A tryptophan, the only one in the site, marks the surface of ribonuclease PH where this 79-residue minibinder is modelled. The site also offers an exposed β-strand, the loop that follows it and an arginine-rich helix. All structures and binding outcomes here are computed, and none comes from an experiment.

Target sequence: MGWQRPDGRQSHQLRPISFERGFTRFAAGSVLTRCGQTQVLCNVTVRPGVPKFLEGRGQGWLTAEYRMLPAATPQRQEREMLKLSGRTQEIQRLIGRSLRAALDFDLLGERTLVVDADVLQADAGTRTTAITGSFVALADAIDQLLQAGELQRSPIRNYVAAVSVGLLEGEPFLDLSYQEDVAASVDFNVVMTESLQILELQGTAEGESFSRTQLNQILDVAEVGIRELIAAQKSVLGQ

Starting binder: SARRFTFKEGGEETVTQFVSRREGNRFSFTLTVVPASVADEDDFEDDADDDGRTFDSIDDLLDYAARNDEDGFDDDRFR

Modelled complex:
């Protein structure tokens, strides 16, 4: 008898995913993203200009910030101010590089897309939910530029999504809840494009190692999740 | 430890970095694969070696990294 998921999901089954678009009024793209009980507000704003190393090249950029509300967890966390934890810095860099892989910056022109991923409620998978939801907000921001005539064609060259996979009792399980994340011996975060190219693979093992066979099983399960997440992104964006 | 690779996959050049760390019983790693056209210096460790190696697939890269990583990939455990 293998691991029995508390919510009754099959091993390859995602938690319910939803994207509530147009959530706030000021950001060019604003999406409240839910993955099970995890909730991340993903906002994309358009800023004129690019970082100094790109000035004058006629191309754009994308940066990301990531924060968690103090009340996003069962025990209140202190609000991060100027000194960010290493985890926060790692996650916002991850979001940034994941979403940059979705874009042709020559087509964006000298603009910077600023992604703000704010975790409202954490039940594991905050970074993967942030990436998946921010892509939808990014697509909405791009569509706004296209409708305004500021872009001639979409700079989006690939869909990007992210998912977690954990090993519980030696077997891979897709999209862990917090209860499962605490119990898992190994946890992976996987970022892939629509063509299933790996952009990022993050693995953590507590007290146990994993085999190459288990790694391949993890990647196979991740691909199932990624295909479904991208289908959900396309559905909400009318594609 | 950190290792950086450049390889082609489907004709597109990528910059790949593998970083691993062991803290007590916790082993963690990050494999980052970025198209060269959008690579940012902040995405990578400053002291990573560029050994110039190319790989035909991500599986080959992971096999190489596992064999050369002191932190617990063991070929005997793949059997």
């Amino acid at each position: 008898m293998g691991w029995q998921r508390p919510d009754g999901r099959q091993s390859h089954q995602l938690r319910p995913i939803s994207f509530e678009r147009g959530f706030t009024r000021f950001a060019a793209g604003s999406v409240l993203t839910r993955c099970g009980q995890t909730q991340v507000l993903c906002n994309v704003t358009v800023r004129p200009g690019v970082p100094k190393f790109l000035e004058g090249r006629g191309q754009g950029w994308l940066t990301a910030e990531y924060r968690m509300l103090p009340a996003a967890t069962p025990q209140r966390q202190e609000r991060e101010m100027l000194k960010l934890s290493g985890r926060t810095q790692e996650i916002q860099r991850l979001i940034g590089r994941s979403l940059r892989a979705a874009l042709d910056f020559d087509l964006l022109g000298e603009r910077t897309l600023v992604v703000d991923a704010d975790v409202l409620q954490a039940d594991a998978g905050t970074r993967t939910t942030a990436i998946t939801g921010s892509f939808v907000a990014l697509a909405d921001a791009i569509d706004q530029l296209l409708q305004a005539g500021e872009l001639q064609r979409s700079p989006i060259r690939n869909y990007v999504a992210a998912v977690s996979v954990g090993l519980l009792e030696g077997e891979p399980f897709l999209d862990l809840s917090y209860q499962e994340d605490v119990a898992a011996s190994v946890d992976f975060n996987v970022v892939m494009t629509e063509s299933l190219q790996i952009l990022e693979l993050q693995g953590t093992a507590e007290g146990e190692s994993f085999s190459r066979t288990q790694l391949n099983q993890i990647l196979d399960v991740a691909e199932v999740g990624i295909r479904e997440l991208i289908a959900a992104q396309k559905s909400v964006l009318g594609q | 430890s950190a290792r950086r690779f450049t390889f082609k996959e489907g004709g597109e050049e990528t910059v790949t970095q593998f970083v691993s760390r062991r803290e007590g019983n916790r082993f963690s790693f990050t494999l980052t694969v970025v198209p060269a056209s959008v690579a940012d210096e902040d995405d990578f460790e400053d002291d990573a070696d560029d050994d110039g190696r190319t790989f035909d697939s991500i599986d080959d890269l992971l096999d190489y990294a596992a064999r050369n990583d002191e932190d617990g990939f063991d070929d005997d455990r793949f059997r």

The binder's third strand pairs with the target's exposed strand, with backbone hydrogen bonds running from target L199 to G207. In the next binder loop, D40 rests against that tryptophan, target W61, and both D40 and D43 form salt bridges with target R100. Each candidate adds its swaps to the reference, the best design so far, and is compared with it.

## Candidate 1: F27W and D40E

Swapping in F27W and D40E is predicted to weaken binding. In the reference, binder F27 shares a backbone hydrogen bond with target A205, while D40 meets target W61 and R100. The candidate cannot be placed reliably on the target, so its contacts are unknown and neither swap can be singled out. Both are dropped.

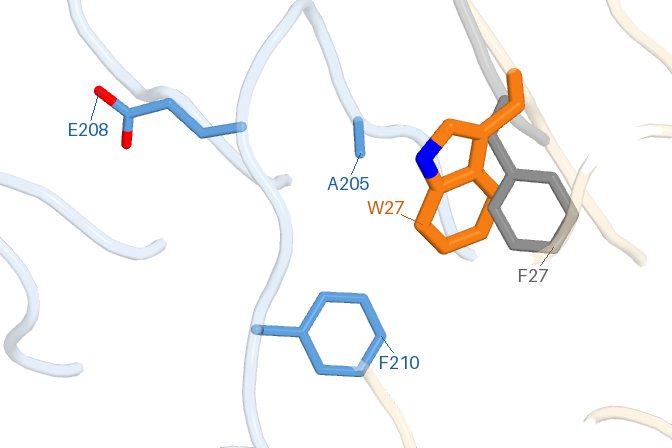
F27W near target A205, E208 and F210, with the old side chain in gray, the new one in orange and target residues in blue. Throughout, dashed lines are the polar contacts of just the one model drawn; the discussion ignores those that don't recur across predictions.

## Candidate 2: F73V and D74F

With F73V and D74F, computed binding goes up. Neither binder loop position holds a steady target contact beforehand. Now F74 lies against target F210, R212 and L215, and V73 grazes target S209 and F210. Binder F27 also gains contact with target A205, E208 and S209.

An aromatic ring plausibly suits this largely nonpolar patch better than a carboxylate, though the swaps are not tested separately. The candidate becomes the reference.

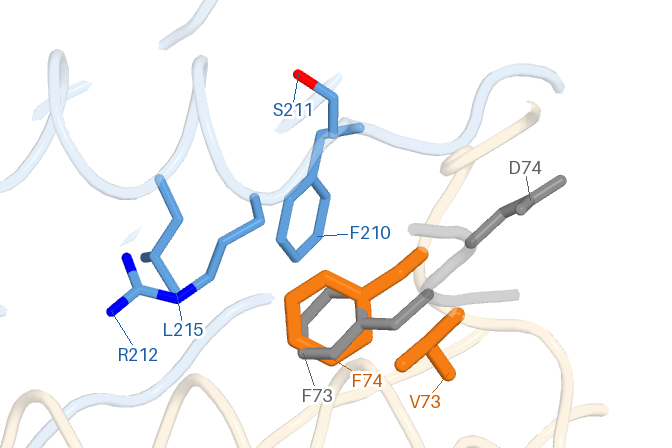
D74F and F73V beside target F210, S211, R212 and L215, with the old binder laid onto the new pose.

## Candidate 3: V38W and I58Y

The candidate carrying V38W and I58Y scores below the reference. Binder V38, in the loop after the third strand, touches target R100 and F105; tryptophan keeps F105 but trades R100 for W61. In the binder's first helix, Y58 turns a glancing contact with target I198 into closer packing and a hydrogen bond to its backbone.

Elsewhere, binder E12 loses its salt bridge to target R157, and D43 its packing against target R97. The larger rings may be accommodated at the expense of existing contacts. Neither is kept.

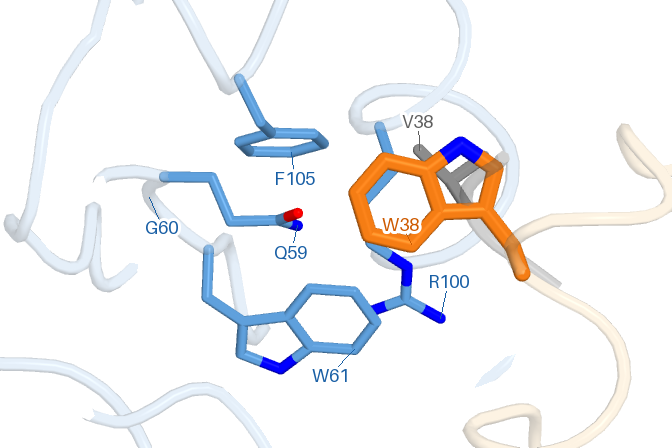
V38W among target W61, R100 and F105.

## Candidate 4: D43Y

D43Y alone is expected to reduce affinity. The binder's loop aspartate forms salt bridges with R97 and R100 on the target helix. Tyrosine lies along both arginines and hydrogen-bonds to R100, but offers no countercharge. Lost charge pairing, added bulk or both could account for the drop, and D43 stays.

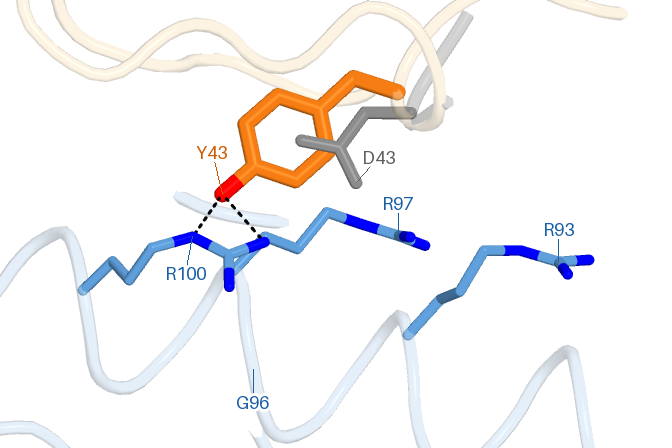
D43Y facing target R93, R97 and R100.

## Candidate 5: E9A and V38T

Together, E9A and V38T are predicted to strengthen binding. On the binder's first strand, E9 has a backbone-mediated hydrogen bond with target Q197, which A9 only brushes. Binder T38 retains valine's contacts with target R100 and F105, reaches A101 and adds a backbone-mediated hydrogen bond with R100.

Threonine preserves valine's branched shape, while alanine removes a long, charged side chain. This comparison cannot apportion the gain, and both swaps enter the reference.

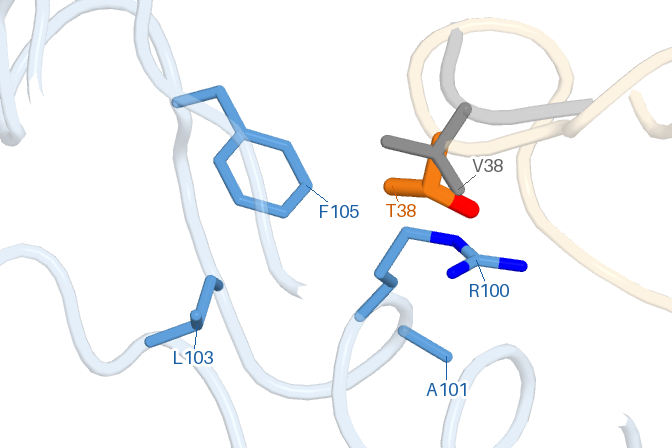
V38T beside target R100, A101, L103 and F105.

## Candidate 6: D43Q and F78Q

Computed binding is about unchanged by D43Q and F78Q. Binder Q43 gives up the salt bridge to target R100, instead touching R93 and hydrogen-bonding to R97. Near the binder's C-terminus, F78 covers target F210, S211, R212 and L215, whereas Q78 has no lasting contact. The contacts do not explain why these losses cost so little. The reference stands.

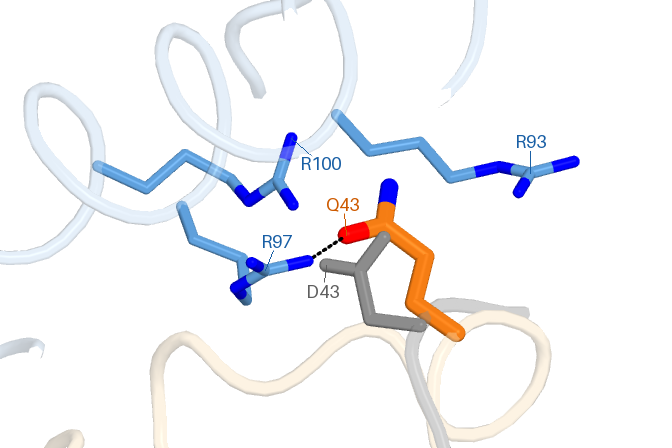
D43Q with target R93, R97 and R100.

## Candidate 7: S28H and D75W

S28H with D75W scores about level with the reference. On the binder's third strand, S28 leans on target T204; histidine hydrogen-bonds to it and to the backbone of target G203. In the binder's terminal loop, D75 contacts target S209 and F210, while W75 bonds backbone to backbone with F210 and S211. Such bonds need no indole ring, which may be why the extra size brings no evident benefit. Neither swap is carried forward.

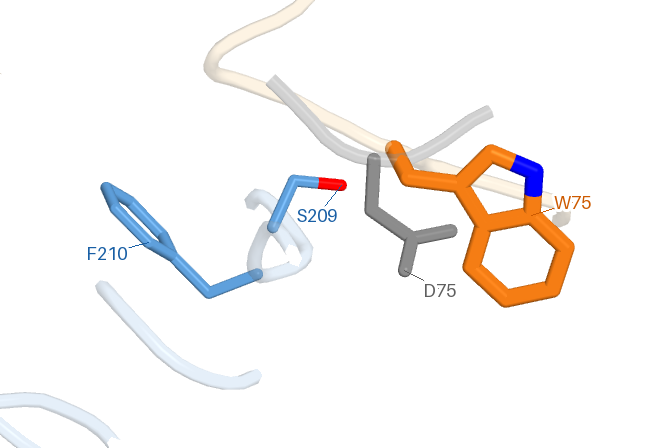
D75W next to target S209 and F210.

## Candidate 8: N25R and D40H

A binder with N25R and D40H is predicted to bind worse. Its loop residue 25 keeps the backbone hydrogen bond to target G207, and arginine adds packing there. Binder H40 touches target F53 as well as the W61 that aspartate already meets, while T38 loses its hydrogen bond with target R100. The pair alone does not reveal which swap is costly, and both are discarded.

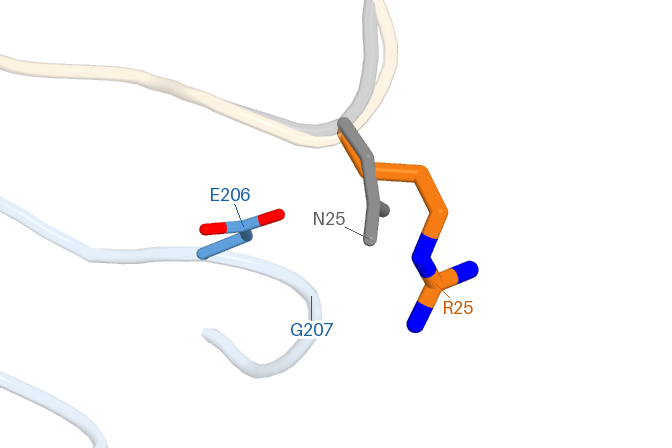
N25R beside target E206 and G207.

## Candidate 9: D40H

With D40H on its own, computed binding goes down. Histidine again adds target F53 to the W61 contact, while binder S28, F29 and T30 lose some packing along the target strand. This swap is therefore enough to cause a drop without N25R. A small acidic residue may fit better near target R100, although the reference shows no steady salt bridge between them. D40 is retained.

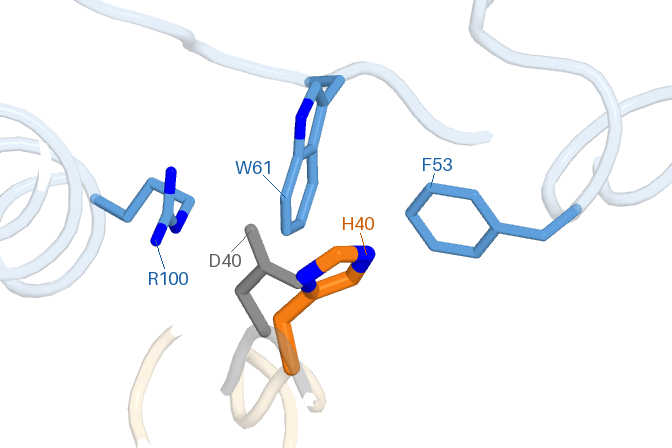
D40H with target F53, W61 and R100.

## Candidate 10: N25S and D63L

N25S and D63L leave expected affinity much the same. Binder S25 preserves the hydrogen bond to target G207, as suits a contact made by the main chain. In the binder's first helix, L63 replaces a salt bridge to target R212 with packing, possibly against the arginine's aliphatic stem. That salt bridge appears replaceable in this pairing, but the reference is unchanged.

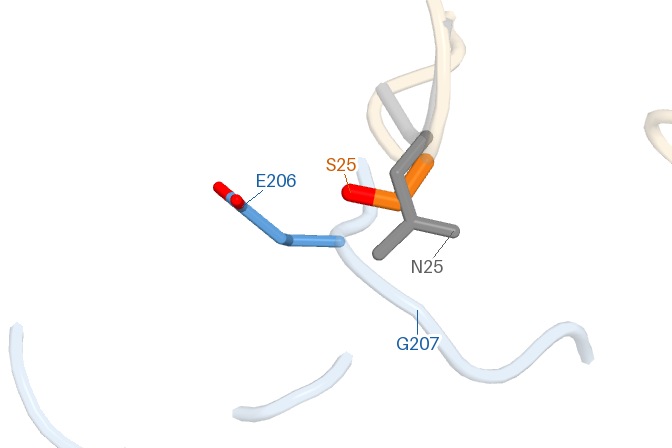
N25S near target E206 and G207.

## Candidate 11: F27I and F29Y

The F27I and F29Y candidate is predicted to bind about as well as the reference. Both third-strand positions keep their backbone bonds, to target A205 and G203 respectively. Binder I27 loses touch with target E208, and Y29 stays against target F188 and F210 but no longer packs with L201 or G203. Intact strand pairing may explain the tolerance. Both phenylalanines remain.

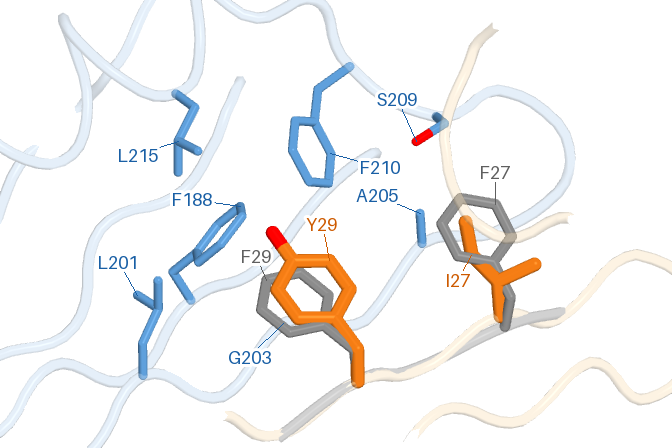
F29Y and F27I among target F188, L201, A205, S209 and F210.

## Candidate 12: T38V

The reversal T38V makes little difference to computed binding. Valine loses contact with target A101 but holds R100 and F105. The hydrogen bond with R100 also survives, so it does not require threonine's hydroxyl. Since this candidate still carries A9, the gain in candidate 5 probably owes more to E9A, for reasons its contacts leave unclear. The reference keeps T38.

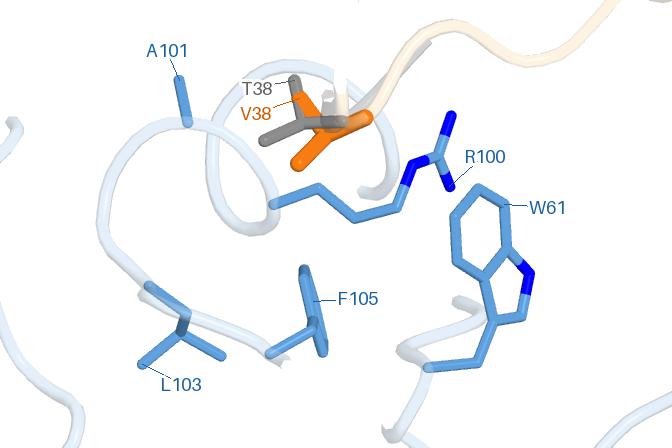
T38V beside target W61, R100, A101 and F105.

## Candidate 13: A39V and D40W

Combining A39V and D40W is expected to reduce affinity. Binder A39 skims target W61, and valine adds only a light touch on R97. W40 extends from target W61 to F53, as histidine does, while binder T38 loses contact with target F105. Extra bulk may displace this loop, though either swap could contribute. Neither is adopted.

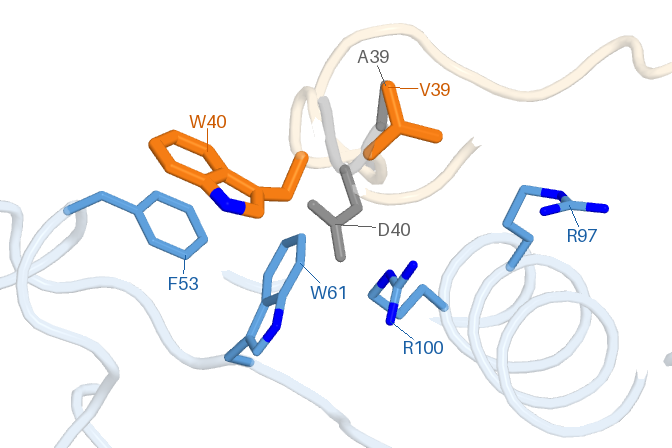
D40W and A39V with target F53, W61, R97 and R100.

## Candidate 14: R77D

R77D scores slightly above the reference. In the binder's terminal loop, R77 lies against target S211, whereas D77 just reaches target R212. Binder V73 gains a backbone bond with target F210, and R26 a salt bridge with target E206, although some strand packing is lost. A negative charge near target R212 may be more comfortable than a positive one, even without a direct salt bridge. The swap joins the reference.

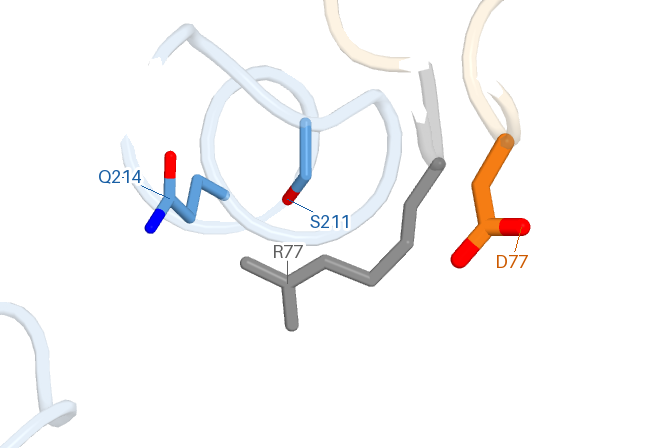
R77D near target S211 and Q214.

## Candidate 15: F27L and D40H

F27L plus D40H is predicted to weaken binding. Binder F27 spreads across target A205, E208, S209 and F210; leucine keeps the backbone bond to A205 but packs only against S209. H40 again reaches target F53 and W61, while binder D43 loses its salt bridge to target R97. Because D40H is already unfavorable alone, the cost of F27L is uncertain. Both are dropped.

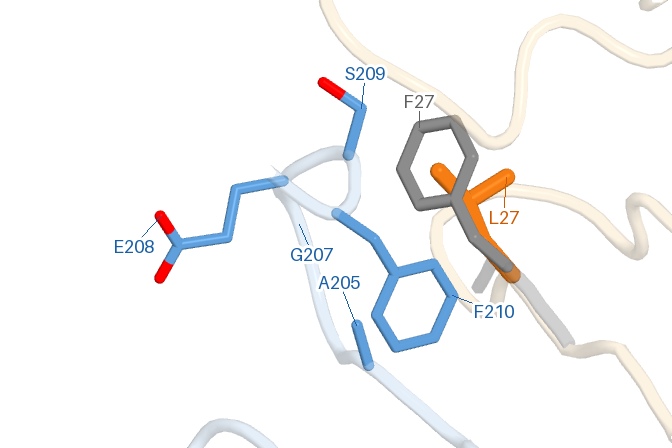
F27L among target A205, E208, S209 and F210.

## The final design

Candidate 14 is the best overall. It carries E9A, V38T, F73V, D74F and R77D, and is predicted to bind far better than the start.

Final binder: SARRFTFKAGGEETVTQFVSRREGNRFSFTLTVVPASTADEDDFEDDADDDGRTFDSIDDLLDYAARNDEDGVFDDDFR

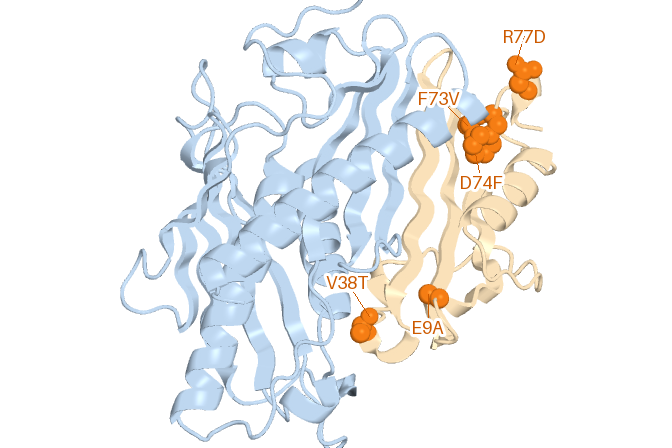
The whole final complex, with the target in pale blue, the binder in pale orange and side chains that differ from the start as orange spheres.

## What the target wants

The predictions favor a binder whose residues 25 to 33 pair through the backbone with target L199 to G207. Hydrophobic or aromatic side chains at binder 27 and 29 cover target A205, F188 and F210. The terminal loop does better with valine at 73 and phenylalanine at 74, tested together, beside target F210, and slightly better with aspartate at 77. Binder F78 shares that patch but appears replaceable, and alanine seems preferable to glutamate at binder 9.

Facing the target's helix and W61, the predictions favor compact binder residues: threonine or valine at 38, aspartate at 40, and aspartate at 43, where glutamine may also serve. Rings are the thing to avoid in this loop, since every candidate placing one at 38, 40 or 43 scores below its reference, even when the ring makes new contacts.